# Supplementary Note: Mutational Analysis of a Two-Helix Minibinder Against a BFN Domain-Containing Protein

The surface that the binder covers runs from the target's N-terminal residues M1 and S2, across a strand region containing E83, F85 and G86, to a helix and loop carrying T39, R42, E43, F49, D54 and E55. It is mixed in character. F49 and F85 offer aromatic surface, while acidic residues, including E139 near the rim, surround them. The target is a BFN domain-containing protein from Oxalobacteraceae, and the binder is a 65-residue minibinder whose two helices supply the contacts.

Target sequence: MSYSIQSIVALRGVFPCELPDALEVVELKGGVEMIPLGTIAREFHGIPFLPLTDEGDVELPSALTQLCTQIAMRGDFAYIEAEVFGGAGTQAYVLFSGGKAGSPIVANDAINYALQLLGVRTGKDSDEFESVGLGRHRETDSWLTHSPSIQIIEP

Starting binder sequence: MTKQEQKDATDAQLAELFSEARELIEQLNVLLGGGSPAAIDERQRRIVRQQRVIESALLRRAALN

Predicted structure:
Amino acid sequence: MSYSIQSIVALRGVFPCELPDALEVVELKGGVEMIPLGTIAREFHGIPFLPLTDEGDVELPSALTQLCTQIAMRGDFAYIEAEVFGGAGTQAYVLFSGGKAGSPIVANDAINYALQLLGVRTGKDSDEFESVGLGRHRETDSWLTHSPSIQIIEP
Amino acid sequence: MTKQEQKDATDAQLAELFSEARELIEQLNVLLGGGSPAAIDERQRRIVRQQRVIESALLRRAALN
């Protein structure tokens, strides 16, 4: 099953009530929230599509760093990416701590590691990704209430 | 893992990849009928990336023969 995500994630309480235009918070399980960076948000803020996992960039693009530092976050947060096909793929994260971006980390389990660093705890028989419910949708735009994502037309 | 087990695993992965490729192409066709240029471009990029994964899996499968 394919999977694609481009999002900001943090524990509840970190995201401010006011966000830049075209951004919204989506609640996950386990006291975690996300800000999906879907097609509309990326166009509005000039953010490239999957720069770390698809384009192979070694630095976070400046537009994305500027967006993340512009938001008045109340704690640590992470930017995450993934693109997976047939169980094979690439993941990446960038941790923001004290308002500063860390180095991008590209690894097969990057999302689990980012969630661990943010303080996510797992129960028996699940990893961090599963425990917060990031598998509920397979594409970034599917997380958004009025997503312009692909629709299969029912007769 | 035995050579036969590696063949079977790679064949299973290829079957999943081909199914995913059909889904991505169907989604692109829908977007071409009325999607935004950005959405079309992003779907095309995913298809190209997925084709690279298929090519890698085909090479691995061929090496097991």

Every structure and binding effect below is computed rather than measured, so experiments could disagree. Each mutant is built on the current lead, which at first is the starting design.

## 1. R49K

The mutation is R49K, on the binder's second helix. R49 hydrogen-bonds to the backbone of the target's T53, lies against D54 and F85, and forms a salt bridge with D54.

When R49K is tried, binding to the target drops, per the model, and the starting design remains the lead. K49 keeps the T53 hydrogen bond and the D54 salt bridge, adds one with E83, and rests on E83 and F85. Since the charge is preserved, the contacts explain little; arginine's larger head group may simply suit this site better.

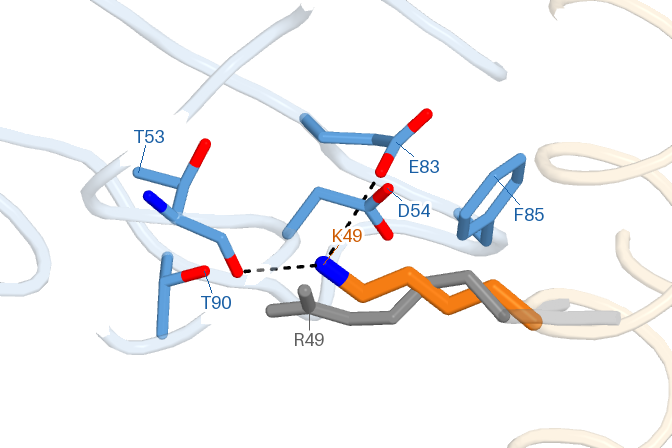
Close-up of R49K, with the old side chain in gray, the new one in orange and target residues T53, D54, E83, F85 and T90 in blue. The close-ups each come from a single predicted structure, whose polar contacts are dashed; the discussion ignores those that don't recur across predictions.

## 2. E42D

The mutation is E42D, on helix 2. E42 hydrogen-bonds to the target's T39, pairs with R42 and lies against T39 and F49.

Versus the current lead, E42D is predicted to bind worse, and it is not carried forward. D42 retains the T39 hydrogen bond, the R42 salt bridge and the F49 contact, but loses its packing against T39 and sits near the target's D141. Repulsion between these two negative charges is a plausible cause.

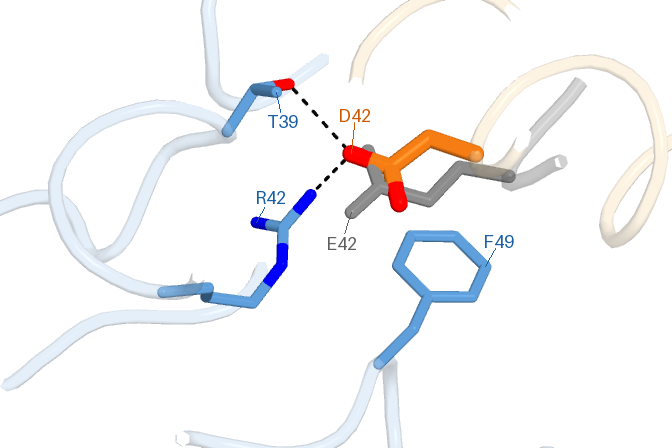
Close-up of E42D with target residues T39, R42 and F49.

## 3. Q27E

The mutation is Q27E, on helix 1. Q27 is neutral and polar, and it lies against the target's I150.

After Q27E, the binder likely binds far more loosely, so the lead is unchanged. The model finds no placement reliable enough to show what E27 touches. A full negative charge beside aliphatic I150 is probably less welcome than a neutral amide.

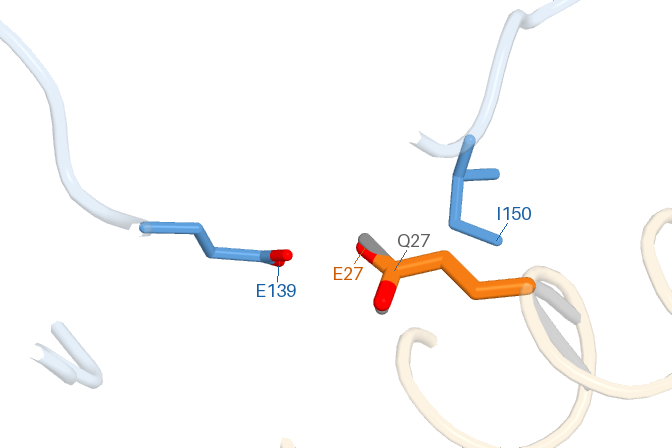
Close-up of Q27E, laid onto the earlier design's pose, with target residues E139 and I150.

## 4. A38R, E42I and R46K

Three helix 2 mutations come together: A38R, E42I and R46K. A38 rests on the target's E43. E42 has the T39, R42 and F49 contacts described above. R46 lies against F49 and forms salt bridges with E83 and E139.

With A38R, E42I and R46K, this binder is predicted to grip the target much worse, and the starting design still leads. No trustworthy pose emerges, so the new contacts are unknown. E42I removes the charge that pairs with R42, which may contribute, but the three effects cannot be separated.

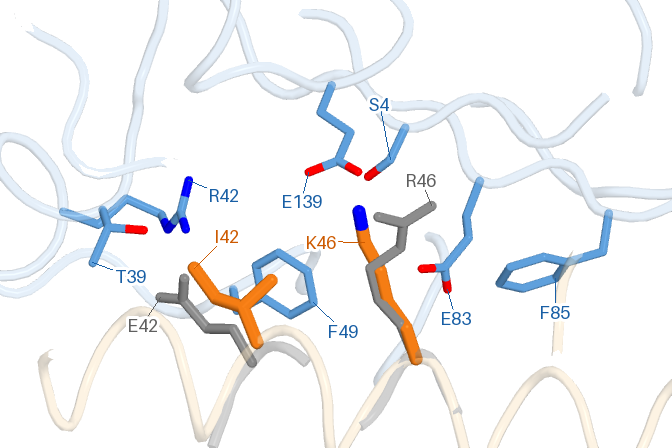
Close-up of R46K and E42I, laid onto the earlier design's pose, with target residues including R42, F49, E83 and E139.

## 5. Q13F

The mutation is Q13F, near the start of helix 1. Q13 hydrogen-bonds to the backbone of the target's G86 and packs against that glycine.

When Q13F is tried, binding to the target drops sharply, per the model, and the lead stays put. The predicted placement is too uncertain to assign contacts to F13. Phenylalanine's side chain cannot make the hydrogen bond that glutamine offers G86, a likely part of the loss.

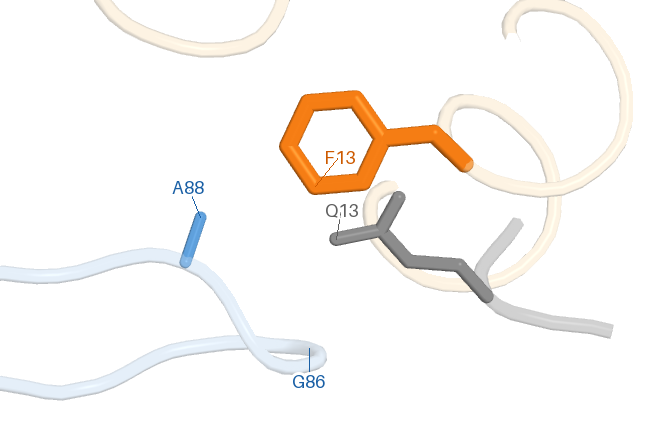
Close-up of Q13F with target residues G86 and A88.

## 6. E23Q

The mutation is E23Q, on helix 1. E23 has no lasting contact with the target, and the change swaps its negative charge for a neutral amide of similar size.

Versus the current lead, E23Q is predicted to bind far worse, and the lead is kept. The model offers no dependable pose for Q23. With no contact at this position to lose, the interface does not explain the result.

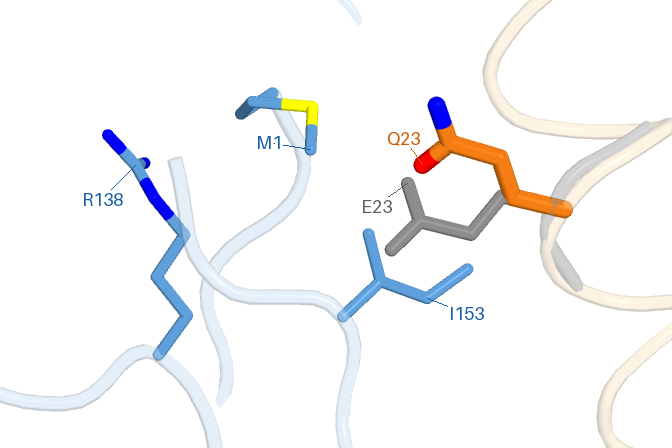
Close-up of E23Q with target residues M1, R138 and I153.

## 7. E16D, L17N and E20Q

Three helix 1 mutations are combined: E16D, L17N and E20Q. E16 hydrogen-bonds to the backbone of the target's M1 and packs against G86. L17 covers F85 and G86. E20 hydrogen-bonds to the backbone of M1, S2 and G86, and also lies against M1, S2 and F85.

After E16D, L17N and E20Q, the binder likely binds much more loosely; the starting design is retained. Without a settled pose, the replacements' contacts cannot be read. L17N exchanges a greasy side chain for a polar one at F85, a poor match in principle, though the blame may be shared.

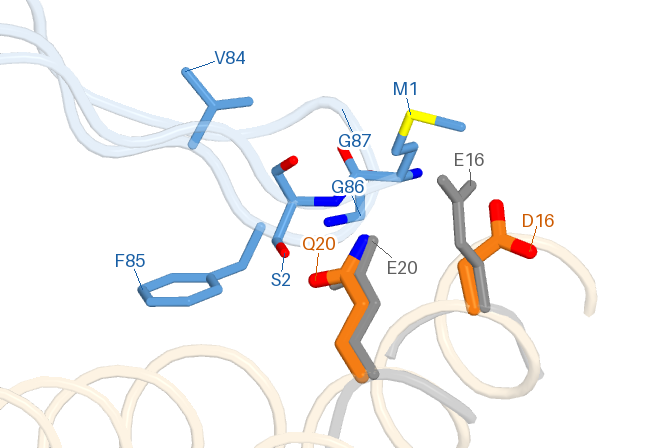
Close-up of E20Q and E16D, laid onto the earlier design's pose, with target residues including M1, S2, F85 and G86.

## 8. Q13Y, E20L and E42W

This mutant carries Q13Y and E20L on helix 1 and E42W on helix 2. The old residues are all polar: Q13 bonds to the G86 backbone, E20 to the backbone of M1, S2 and G86, and E42 to T39 and R42.

With Q13Y, E20L and E42W, this binder is predicted to grip the target far worse, and nothing is carried forward. The new side chains have no reliably modelled position. E20L and E42W both give up a charge and bring in hydrophobic surface, which may suit these polar surroundings badly, but no single mutation can be held responsible.

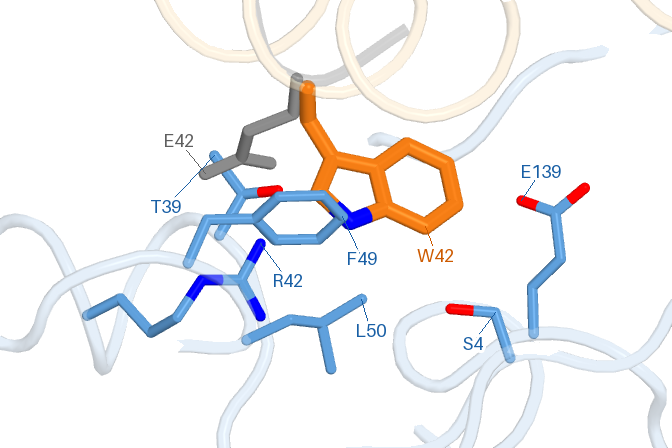
Close-up of E42W, laid onto the earlier design's pose, with target residues including T39, R42, F49 and E139.

## 9. T10I, R49Q and Q50N

The mutations are T10I on helix 1, and R49Q and Q50N on helix 2. T10 has no steady contact with the target. R49 pairs with D54 and bonds to the T53 backbone, while Q50 rests on F85.

When T10I, R49Q and Q50N are tried together, binding to the target drops steeply, per the model, and the lead is unaltered. The pose is again too unsure to interpret. R49Q removes the positive charge facing D54, one probable contributor among three changes.

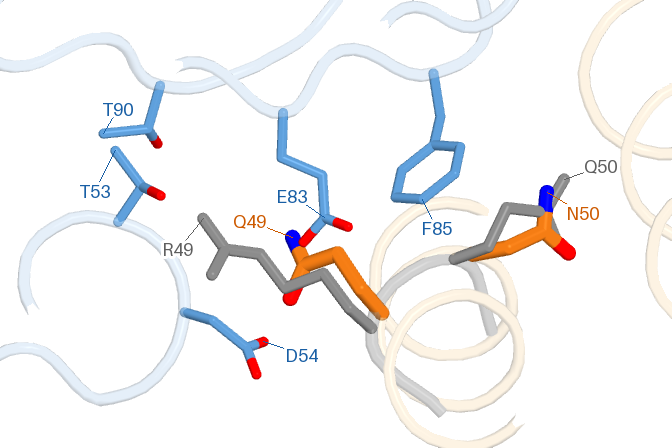
Close-up of R49Q and Q50N, laid onto the earlier design's pose, with target residues T53, D54, E83, F85 and T90.

## 10. Q50I

The mutation is Q50I, on helix 2. Q50 lies against the target's F85 and makes no other contact.

Versus the current lead, Q50I is predicted to bind better, and it becomes the new lead. I50 still packs on F85, and R46 now reaches F85 too. The A38 backbone gains a hydrogen bond to E43, while E42 lets go of T39. An aliphatic side chain probably suits the aromatic ring better than a polar amide does.

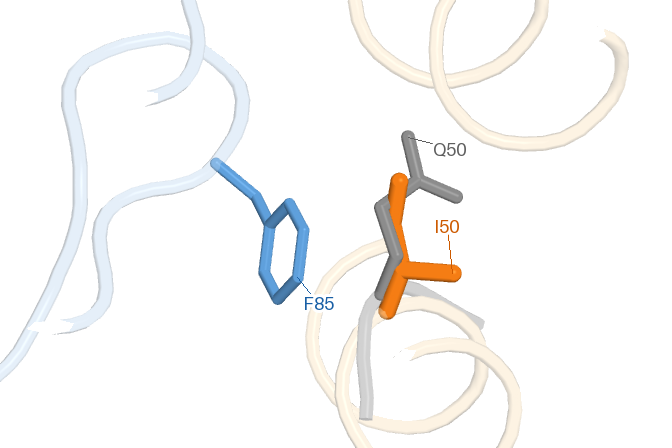
Close-up of Q50I with target residue F85.

## 11. R43P

The mutation is R43P, on helix 2 of the Q50I lead. R43 forms a salt bridge with the target's E139.

After R43P, the binder likely binds far more loosely, and the Q50I design stays in front. The pose shifts, and P43 has no steady contact. D41 gains contacts with T39 and R42, and Q27 bonds to E139, but L24 leaves F85 and A38 leaves E43. Proline fits poorly inside a helix, which probably accounts for much of the disturbance.

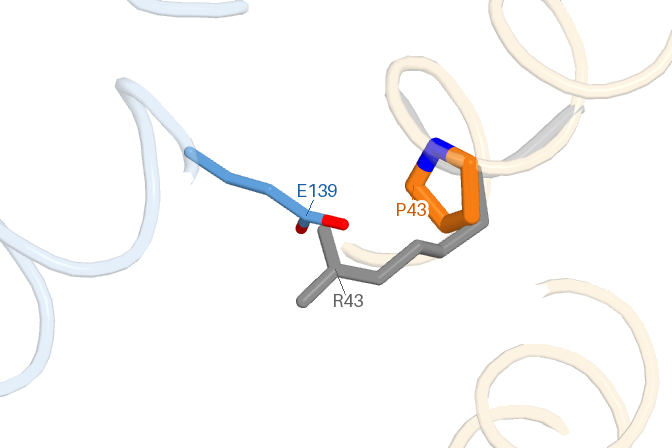
Close-up of R43P, with the old binder laid onto the new pose, and target residue E139.

## 12. R49K

R49K is tried again, now beside I50. In this lead, R49 hydrogen-bonds to the T53 backbone and to T90, pairs with E83, and packs on E83 and F85.

With R49K, this binder is predicted to grip the target about the same, and the lead is not replaced. K49 keeps the T53 bond, the E83 salt bridge and the F85 contact, but not the bond to T90. The retained positive charge may be what matters most here.

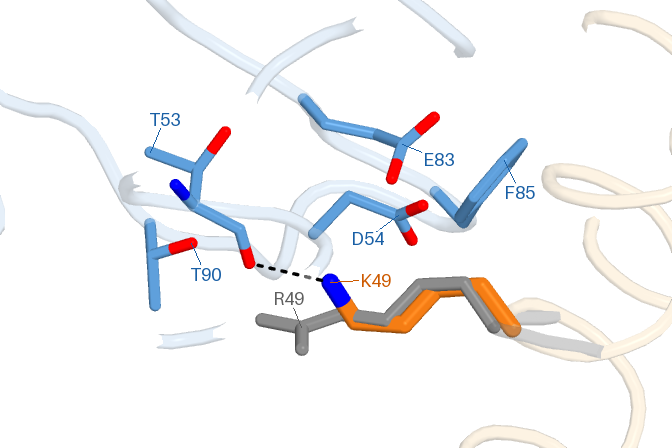
Close-up of R49K with target residues T53, D54, E83, F85 and T90.

## 13. E20K, E42Q and R43Y

This mutant joins E20K on helix 1 to E42Q and R43Y on helix 2. E20 bonds to the backbone of M1, S2 and G86. E42 pairs with R42 and rests on F49, but lies near the like-charged D141. R43 pairs with E139.

When E20K, E42Q and R43Y are tried, binding to the target rises, per the model, and all three are carried forward. K20 packs on S2 and F85 and forms a salt bridge with E139. Q42 hydrogen-bonds to R42 and stays on F49, while Y43 has no steady contact. Relieving the repulsion near D141 may help, but the gain belongs to the set.

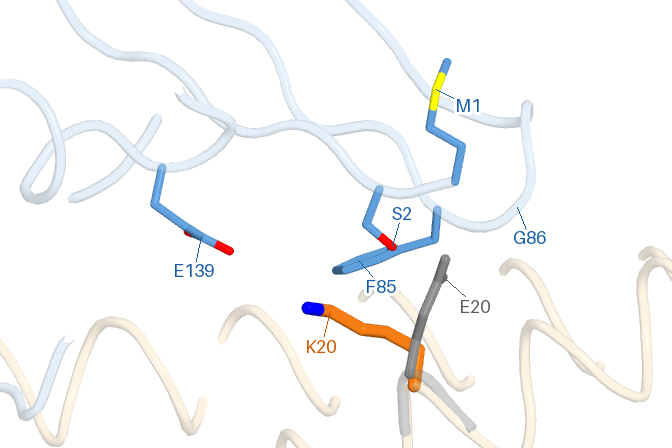
Close-up of E20K with target residues M1, S2, F85, G86 and E139.

## 14. R49W

The mutation is R49W. In the new lead, R49 hydrogen-bonds to the backbone of the target's L50, packs on L50, and forms salt bridges with D54 and E83.

Versus the current lead, R49W is predicted to bind worse, so R49 stays. W49 lies against D54, E83 and F85, but it has no charge to offer the two acids, which probably outweighs its added aromatic surface. Elsewhere, E16 loses its bond to M1 and L24 its contact with F85.

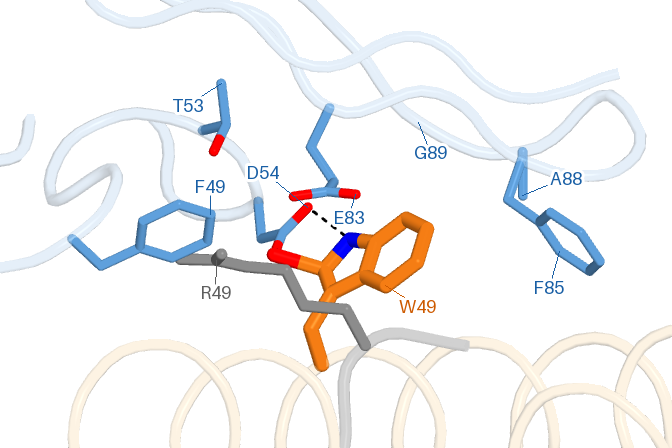
Close-up of R49W with target residues including D54, E83, F85 and A88.

## 15. L24I, Q42H and I50V

The mutations are L24I on helix 1, and Q42H and I50V on helix 2. L24 and I50 both pack on F85; Q42 hydrogen-bonds to R42 and rests on F49.

After L24I, Q42H and I50V, the binder likely binds much more loosely, and the lead holds. No firm pose is available. I50V trims the aliphatic surface facing F85, a possible factor, yet such modest changes do not clearly explain so large a loss.

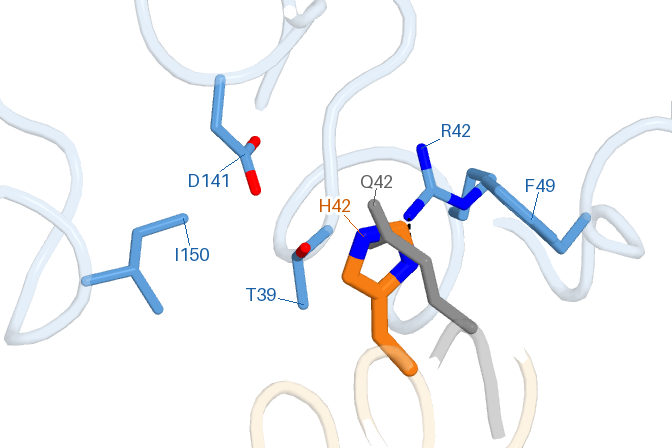
Close-up of Q42H with target residues T39, R42, F49, D141 and I150.

## 16. V53I

The mutation is V53I, late in helix 2. V53 only grazes the target's F85 and A88.

With V53I, this binder is predicted to grip the target better, and the mutation is kept. I53 packs firmly on F85 and A88, although K20 loses its salt bridge with E139. The larger aliphatic side chain probably fills this hydrophobic spot more fully.

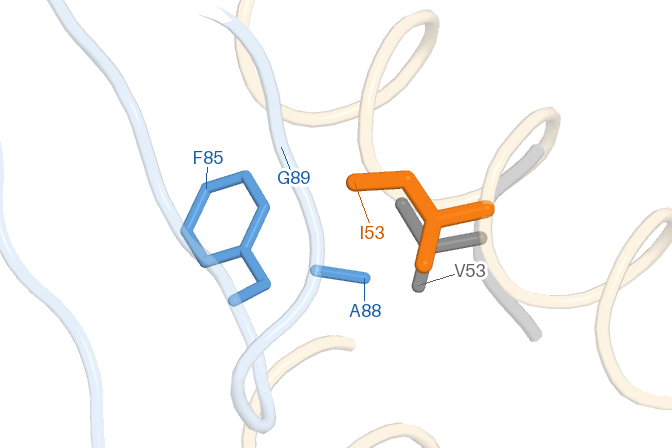
Close-up of V53I with target residues F85, A88 and G89.

## The overall best design

The V53I mutant is the best of the series, and is predicted to bind far better than the starting design. It carries E20K, E42Q, R43Y, Q50I and V53I.

Final binder sequence: MTKQEQKDATDAQLAELFSKARELIEQLNVLLGGGSPAAIDQYQRRIVRIQRIIESALLRRAALN

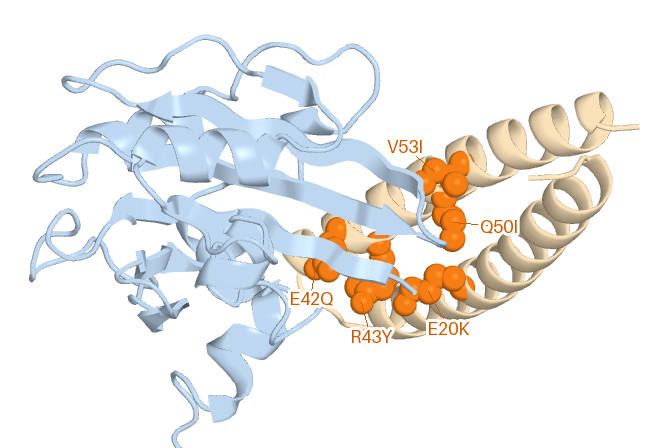
The whole final complex, with the target in pale blue, the binder in pale orange and the side chains that differ from the start as orange spheres.

## What this target wants from a binder

The predictions favor an aliphatic cluster over the target's F85, built from L17, L24, I50 and I53. Q50I and V53I each improve the predicted binding alone, so these two positions carry the clearest lesson.

Around that cluster, the target's acids call for positive charge. R49 faces D54 and E83: lysine is predicted to be worse in one background and equal in another, while uncharged tryptophan is worse. R46, between E83 and E139, looks valuable, but its replacement was tested only in a group.

Position 42 favors a neutral polar side chain near R42, F49 and D141. Aspartate is predicted to weaken binding, and glutamine arrives within a successful set. Q13 should stay able to hydrogen-bond to the G86 backbone, and Q27 should stay neutral beside I150. The value of K20 remains tied to its companions.

The predictions advise against proline at position 43, where tyrosine is tolerated within a set despite touching nothing. E23 also deserves caution: its replacement is costly for reasons the contacts do not reveal.